# Reading side-chain swaps in a minibinder for VapC

The target is VapC, a bacterial ribonuclease. The site is a largely helical surface, with a hydrophobic patch bordered by polar and charged residues.

Target sequence: MMFLDTSGLLGILDRRQPGHRDAVTLFTAAPKGVTHSGVVFELVALAESRGLLRHAALDFVDGLHTNPSIEVIHIEEQAYREGLDLLRSHDDKAWSLCDAVSFELMRDRHLFEALTTDHHFEQAGFIRLLTP

Starting minibinder, 74 residues: QKVYDSIDDFLYDLGYRLALEYAESKGGLEGIEAVTEKDFLKVMKKEGLSNNEHFAFVFLFKVFKYEYRRRAKQ

Here is the predicted structure of the unmutated complex.
């Protein structure tokens, strides 16, 4: 089981990404995946900024929600606050709020591997599955 | 027709390129419109596909088909 981060999902969605093949290979080999709504917000915004078609990105998001092997956790007030608290206690790190929410989710779910190119996951003690 | 040992080989060395060749053999834009998800999945090693494999391959085929339509309109 792996956590699905924004950069990892973009790697699947956008075949122009250098790690596209690796992202698809790792994702298709995984029995299950977990992500959250903060990642989905980032993914849609990032896909648009990269010139990808909106309906393709939205079709991808629909697939995330309908795939029985993927859980998309909707961030609610407690997860949001815990993410903010994590950032406050790590003011020496350049972590985003989305990163902080991801790290707390991974700890709560005992997830150790992330489909990501982001070295921040390594800083937080997780395994980064993709190279930049 | 080649025999492939892995989905990874099929995806990049065959599947995407075969989808293009299949569409062109069917007459360009009209050919691509005739290619169904079932036709595409026959080219992929479909037996025993996981949920993640099915999702990723069907999604990538949709993107390929859409990009092909855009180029044809230019």
């Amino acid at each position: 089981m792996m956590f699905l981060d924004t950069s990892g999902l973009l790697g699947i969605l956008d075949r122009r990404q250098p790690g596209h093949r690796d992202a698809v290979t790792l994702f298709t080999a995984a029995p299950k995946g977990v992500t959250h709504s903060g990642v989905v917000f980032e993914l849609v915004a990032l896909a648009e900024s990269r010139g990808l078609l909106r309906h393709a990105a939205l079709d991808f998001v629909d697939g995330l929600h309908t795939n029985p092997s993927i859980e998309v956790i909707h961030i609610e007030e407690q997860a949001y606050r815990e993410g903010l608290d994590l950032l406050r206690s790590h003011d020496d790190k350049a972590w985003s709020l989305c990163d902080a929410v991801s790290f707390e989710l991974m700890r709560d779910r005992h997830l150790f591997e992330a489909l990501t190119t982001d070295h921040h996951f390594e800083q937080a003690g997780f395994i980064r599955l993709l190279t930049p | 027709q080649k025999v492939y040992d892995s989905i990874d080989d099929f995806l990049y060395d065959l599947g995407y390129r075969l989808a293009l060749e299949y569409a062109e053999s069917k007459g360009g834009l009209e050919g691509i419109e005739a290619v169904t998800e079932k036709d595409f999945l026959k080219v992929m090693k479909k037996e025993g596909l996981s949920n993640n494999e099915h999702f990723a391959f069907v999604f990538l085929f949709k993107v390929f088909k859409y990009e092909y339509r855009r180029r044809a309109k230019q």

Every structure and binding outcome here is computed rather than measured. Binder helix 4 lies across target L13, V24, F27 and F60, while helix 1 meets target H20 and R21. All swaps are in the binder, and each trial modifies the running best, initially the starting design.

## Trial 1

Binder F59 packs against target L13 and F60. If the running best acquires F59Y, which way does binding move?

Probably nowhere: predicted binding stays about level, and the swap is not kept. Y59 retains the packing and hydrogen-bonds to the backbone of target L13. Binder D8 loses its salt bridge to target R21, perhaps offsetting that gain.

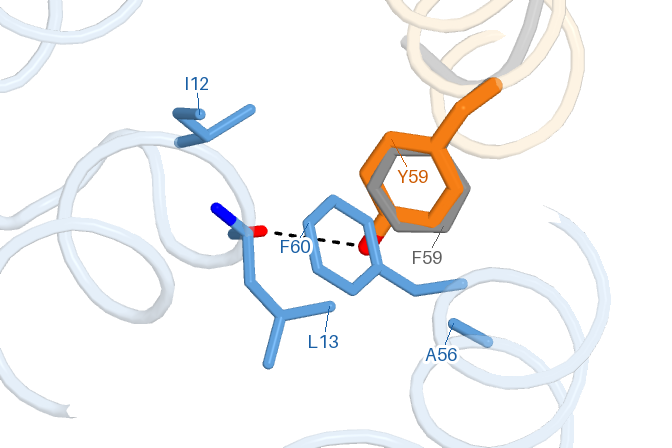
F59Y beside target L13 and F60, with the old side chain gray, the new one orange and target residues blue. Throughout, dashed lines are the polar contacts of just the one model drawn; the text goes by what most predictions agree on, which may be fewer bonds.

## Trial 2

Binder D8, in helix 1, packs and forms a salt bridge with target R21. Which binds more tightly, the D8G variant or the running best?

The running best, by a wide predicted margin. The variant cannot be placed reliably. Glycine removes an acid from a basic neighborhood and may also loosen the helix.

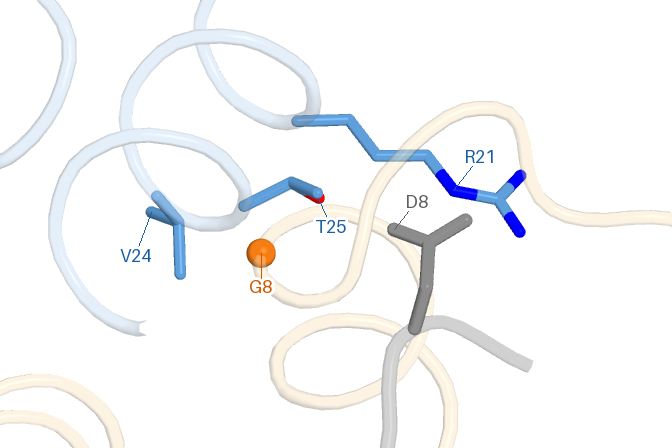
D8G overlaid on the earlier pose, near target R21 and V24.

## Trial 3

Binder D13 has no steady contact, E53 rests on target T28, and E67 pairs with target R15. Should D13E, E53L and E67Y together enhance or reduce affinity?

They are expected to reduce it sharply, and no dependable complex emerges. Removing two interface acids may be costly, but the swaps cannot be judged separately.

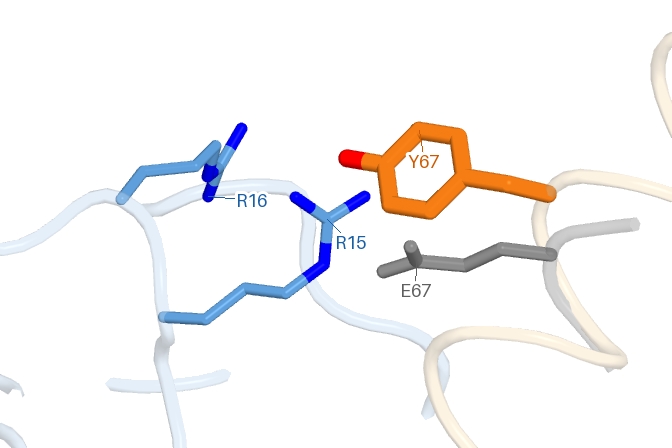
E67Y overlaid on the earlier pose, near target R15 and R16.

## Trial 4

Binder D8 pairs with target R21. Binder N52 packs on target F27 and hydrogen-bonds to target N67 and the F27 and A30 backbone. Does combining D8F with N52S improve complementarity?

No, modelled binding is far worse, and the pose is uncertain. Phenylalanine cannot form a salt bridge, and serine may be too short to span asparagine's partners. Either could be responsible.

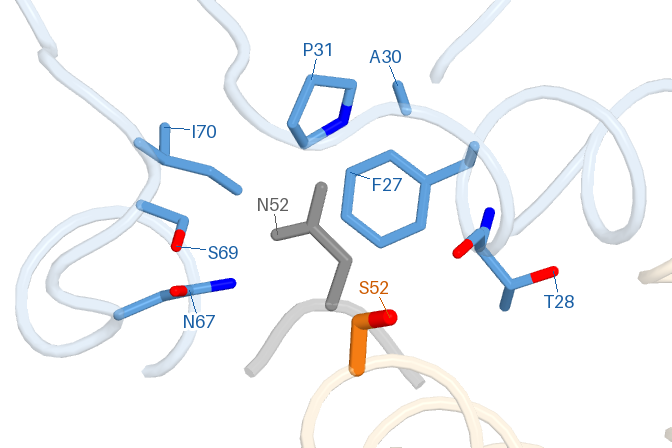
N52S overlaid on the earlier pose, near target F27, A30 and N67.

## Trial 5

Binder N52 hydrogen-bonds to target F27, A30 and N67. Is the N52L variant likely to gain or lose affinity?

It is predicted to lose affinity, and its placement is unreliable. Leucine is similar in size but has no amide, suggesting that hydrogen bonding matters here.

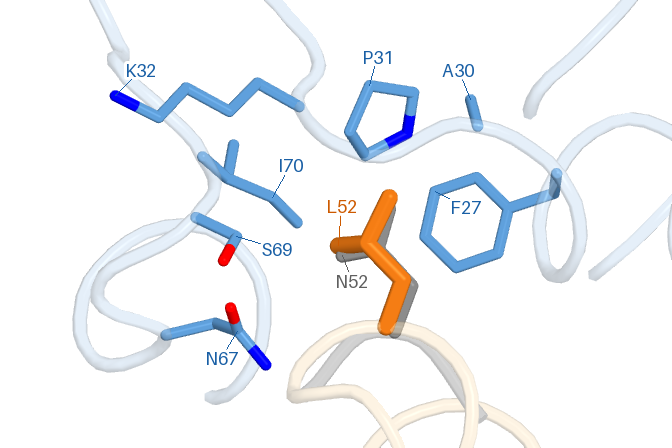
N52L near target F27, A30 and N67.

## Trial 6

Binder D8 pairs with target R21, binder F55 packs on target F27, F60, G63, L64 and I70, and binder A56 touches target F27. Where would D8E, F55L and A56L move binding?

Upward, the prediction says, and all three carry forward. E8 hydrogen-bonds to target H20, L55 packs on target F60, G63, L64 and N67, and L56 reaches target I12, V24 and F27. Elsewhere, binder L60 leaves target V24. The leucines may fill the hydrophobic patch more evenly, though no swap is isolated.

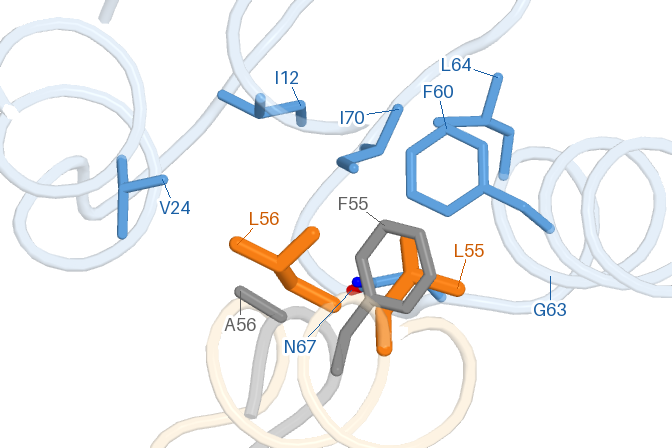
F55L and A56L among target I12, V24, F60 and L64.

## Trial 7

Binder S50, in a loop, grazes target T28. Binder N51 packs on target P68 and hydrogen-bonds to target N67 and S69. Which binds more tightly, the variant with S50L and N51Y or the running best?

The running best is predicted to bind far more tightly, and the variant finds no convincing pose. The bulkier pair may crowd this polar edge.

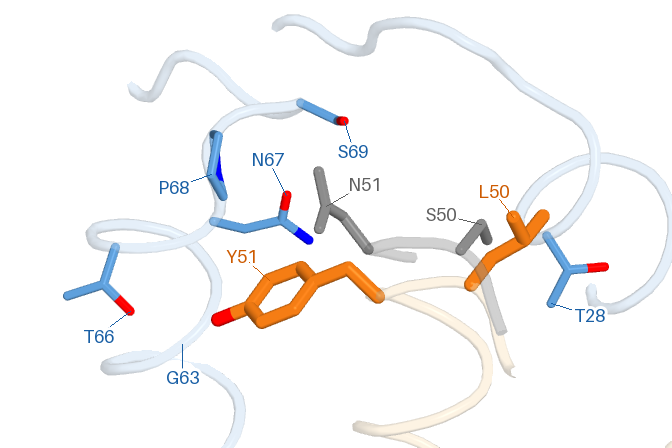
S50L and N51Y overlaid on the earlier pose, near target T28, N67, P68 and S69.

## Trial 8

Binder I7 brushes target V24, N52 bonds to target F27, A30 and N67, and E53 rests on target T28. Are I7R, N52H and E53D expected to enhance or reduce affinity?

They are expected to reduce it greatly, leaving the binding mode unresolved. Histidine may not reproduce asparagine's bonding geometry, but the other swaps could contribute.

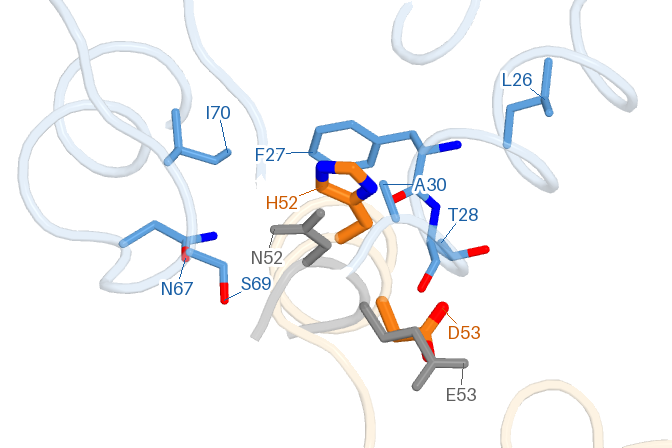
N52H and E53D overlaid on the earlier pose, near target F27, T28 and N67.

## Trial 9

Binder E53 packs against target T28. Does E53K improve the fit?

No, computed binding falls steeply, with no trustworthy pose. One contact with a neutral threonine hardly explains this. Reversing the charge may be unfavorable near the target's arginines.

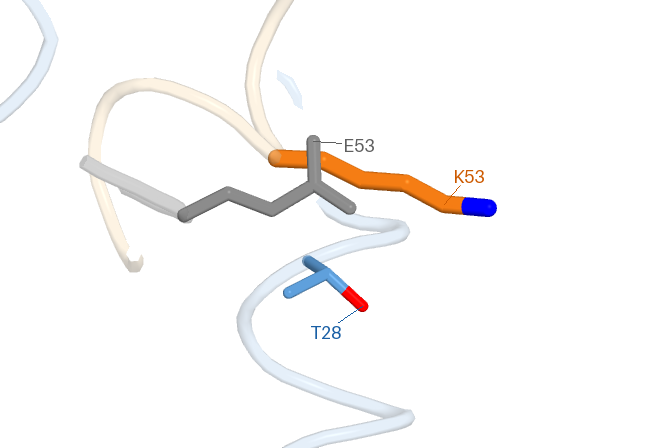
E53K beside target T28.

## Trial 10

Binder E8 hydrogen-bonds to target H20, and E53 rests on target T28. Is a variant with E8D and E53D likely to gain or lose affinity?

It is predicted to lose a great deal, and it does not dock convincingly. Both swaps preserve charge but shorten the side chain, so reach may matter at one or both positions.

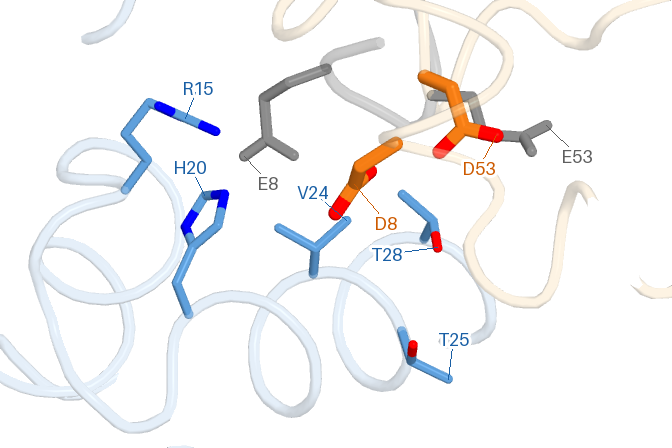
E8D and E53D overlaid on the earlier pose, near target H20 and T28.

## Trial 11

Binder F59 packs on target L13, A56, A57 and F60, while K65 has no steady contact. With F59Y and K65F, which way does binding go?

Most likely upward, according to the prediction, and both swaps are kept. Y59 hydrogen-bonds to the backbone of target L13 and retains most of the packing, although binder L56 loses target I12 and F27. F65 makes no steady contact. The hydroxyl may help, but F59Y alone was neutral earlier, so the credit is unclear.

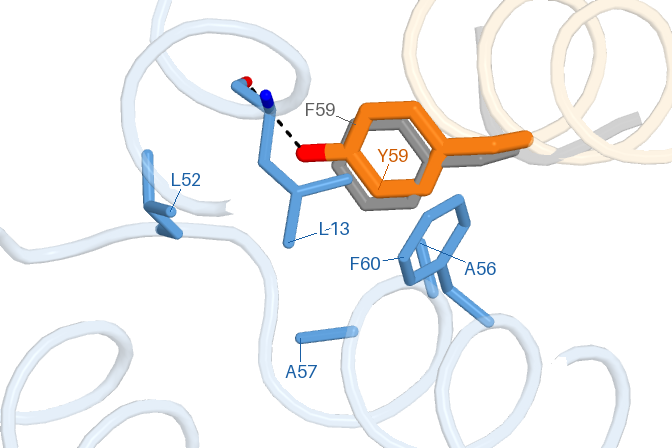
F59Y among target L13, A56 and F60.

## Trial 12

Binder E8 packs against and hydrogen-bonds to target H20. Which binds more tightly, the E8D variant or the running best?

The variant, as modelled, and it becomes the running best. D8 keeps target H20, adds packing on target V24 and forms a salt bridge with target R15. Binder Y66 also shifts from target L53 to H55, A56 and D59. The shorter acid seems to fit better here, which casts suspicion on E53D in trial 10, although the background differed.

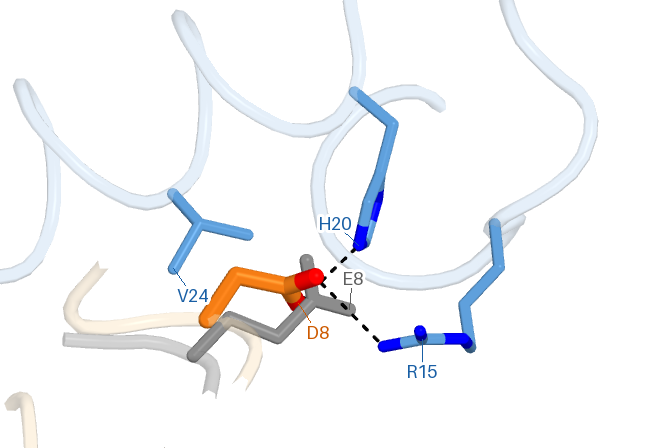
E8D among target R15, H20 and V24.

## Trial 13

Binder N51 meets target N67, P68 and S69, and K62 pairs with target D59. Binder Y66 packs on target H55, A56 and D59, hydrogen-bonding to the last. Should N51S, K62R and Y66Q enhance or reduce affinity?

The expected effect is a large reduction. S51 keeps the same partners and R62 keeps the salt bridge, but Q66 touches only target L53. Losing tyrosine's contacts is a plausible cause, though it is not isolated.

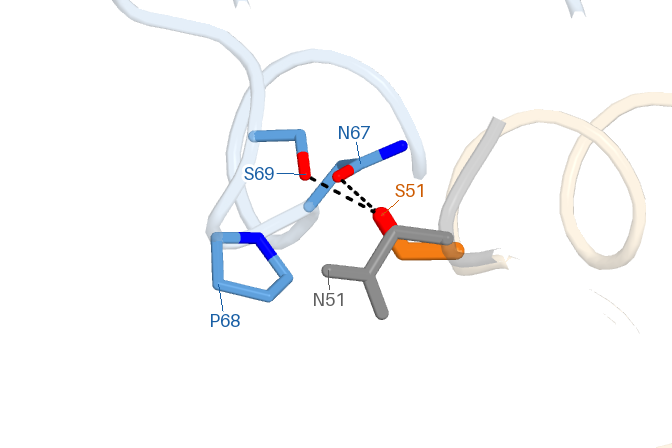
N51S beside target N67, P68 and S69.

## Trial 14

Binder L55 packs on target F60, G63 and L64, and Y66 lies against target H55, A56 and D59. Does L55Q with Y66H improve complementarity?

No, predicted binding worsens. Q55 keeps its packing and adds hydrogen bonds to target N67 and the F60 backbone, while H66 touches only target L53. The new bonds may not repay burying a polar group and losing tyrosine's contacts.

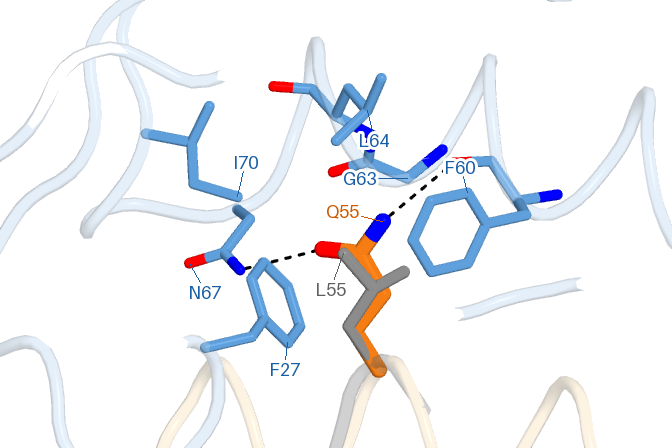
L55Q among target F60, G63, L64 and N67.

## Trial 15

Binder L60, in helix 4, now has no steady target contact. Is L60N likely to gain or lose affinity?

It is predicted to gain, and the swap is kept. N60 makes no steady contact either. However, binder L56 regains target I12 and F27, and binder L55 trades target L64 for F27. Any benefit is probably indirect, perhaps from reseating the helix.

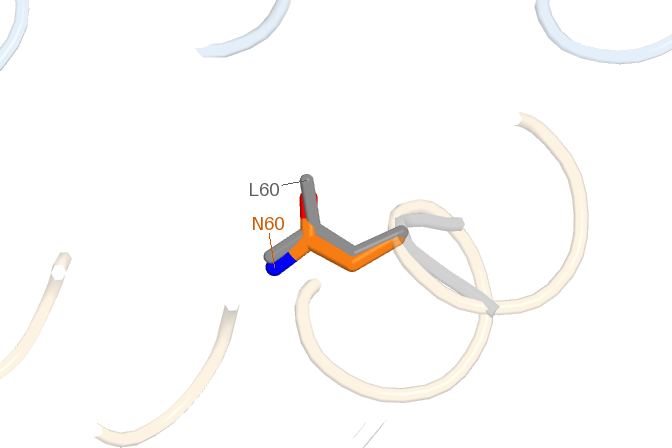
L60N, with no target residue close enough to draw.

## Trial 16

Binder N52 bonds to target F27, A30 and N67, and Y66 bonds to target D59 while packing on target H55 and A56. Where would N52F and Y66I take binding?

Far downward, in the prediction. F52 packs broadly on target F27, T28, A30, K32, S69 and I70, and I66 meets target L53 and A56. Neither side chain can hydrogen-bond, and the new packing apparently does not compensate.

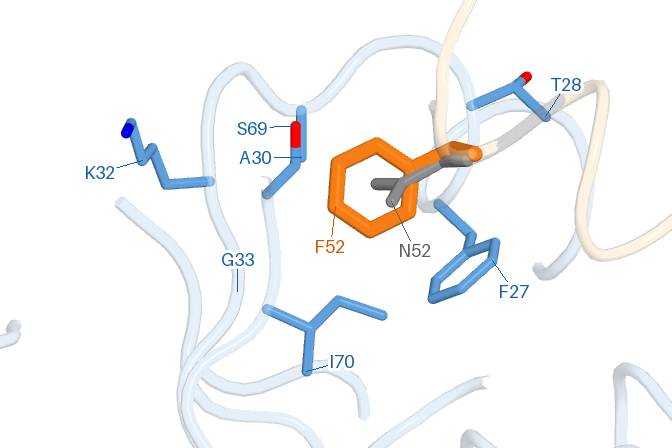
N52F among target F27, A30, K32 and I70.

## Trial 17

Binder L55 packs on target F27, F60 and G63. Which binds more tightly, the L55Q variant or the running best?

The running best, by a large computed margin, and the variant has no reliable pose. Together with trial 14, this suggests that a polar amide is poorly suited to the hydrophobic patch.

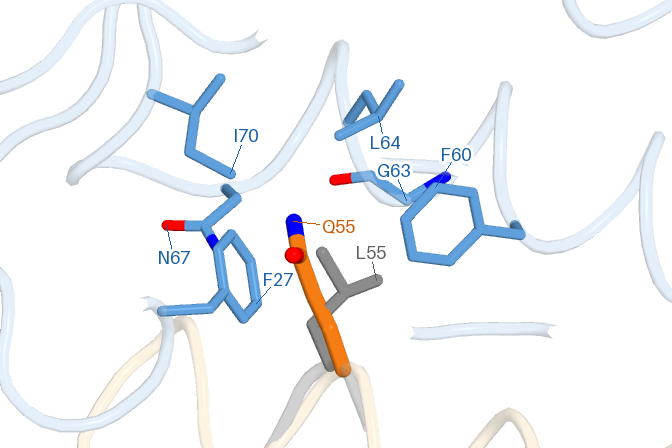
L55Q overlaid on the earlier pose, near target F27, F60 and G63.

## What the predictions favor

The overall best comes from trial 15. It carries F55L, A56L, F59Y, L60N and K65F, with D8 restored. It is predicted to bind far better than the start, with a confidently modelled interface.

Its sequence: QKVYDSIDDFLYDLGYRLALEYAESKGGLEGIEAVTEKDFLKVMKKEGLSNNEHLLFVYNFKVFFYEYRRRAKQ

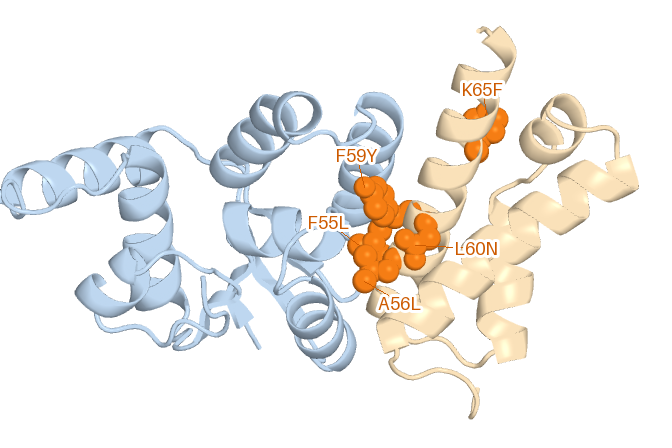
The final complex, with the target pale blue, the binder pale orange and side chains that differ from the start as orange spheres.

The predictions favor a hydrophobic center on binder helix 4. Leucines at 55 and 56 cover target I12, V24, F27 and F60, and an aromatic at 59 packs on target L13, where tyrosine can also bond to the backbone.

Around that center, they favor precisely placed polar groups. Binder N52 bonds to target F27, A30 and N67, and E53 rests on target T28. Binder N51 meets target N67 and S69, while K62 and Y66 engage target D59, though these three were only changed alongside other swaps. On helix 1, acidic D8 and D9 pair with target R15 and R21. Position 60 does better as asparagine than leucine, without steady contact.

The predictions argue against glycine at 8, leucine at 52, lysine at 53 and glutamine at 55. Every variant replacing N52, E53 or Y66 fares worse, and extra packing or hydrogen bonds do not by themselves ensure a better design.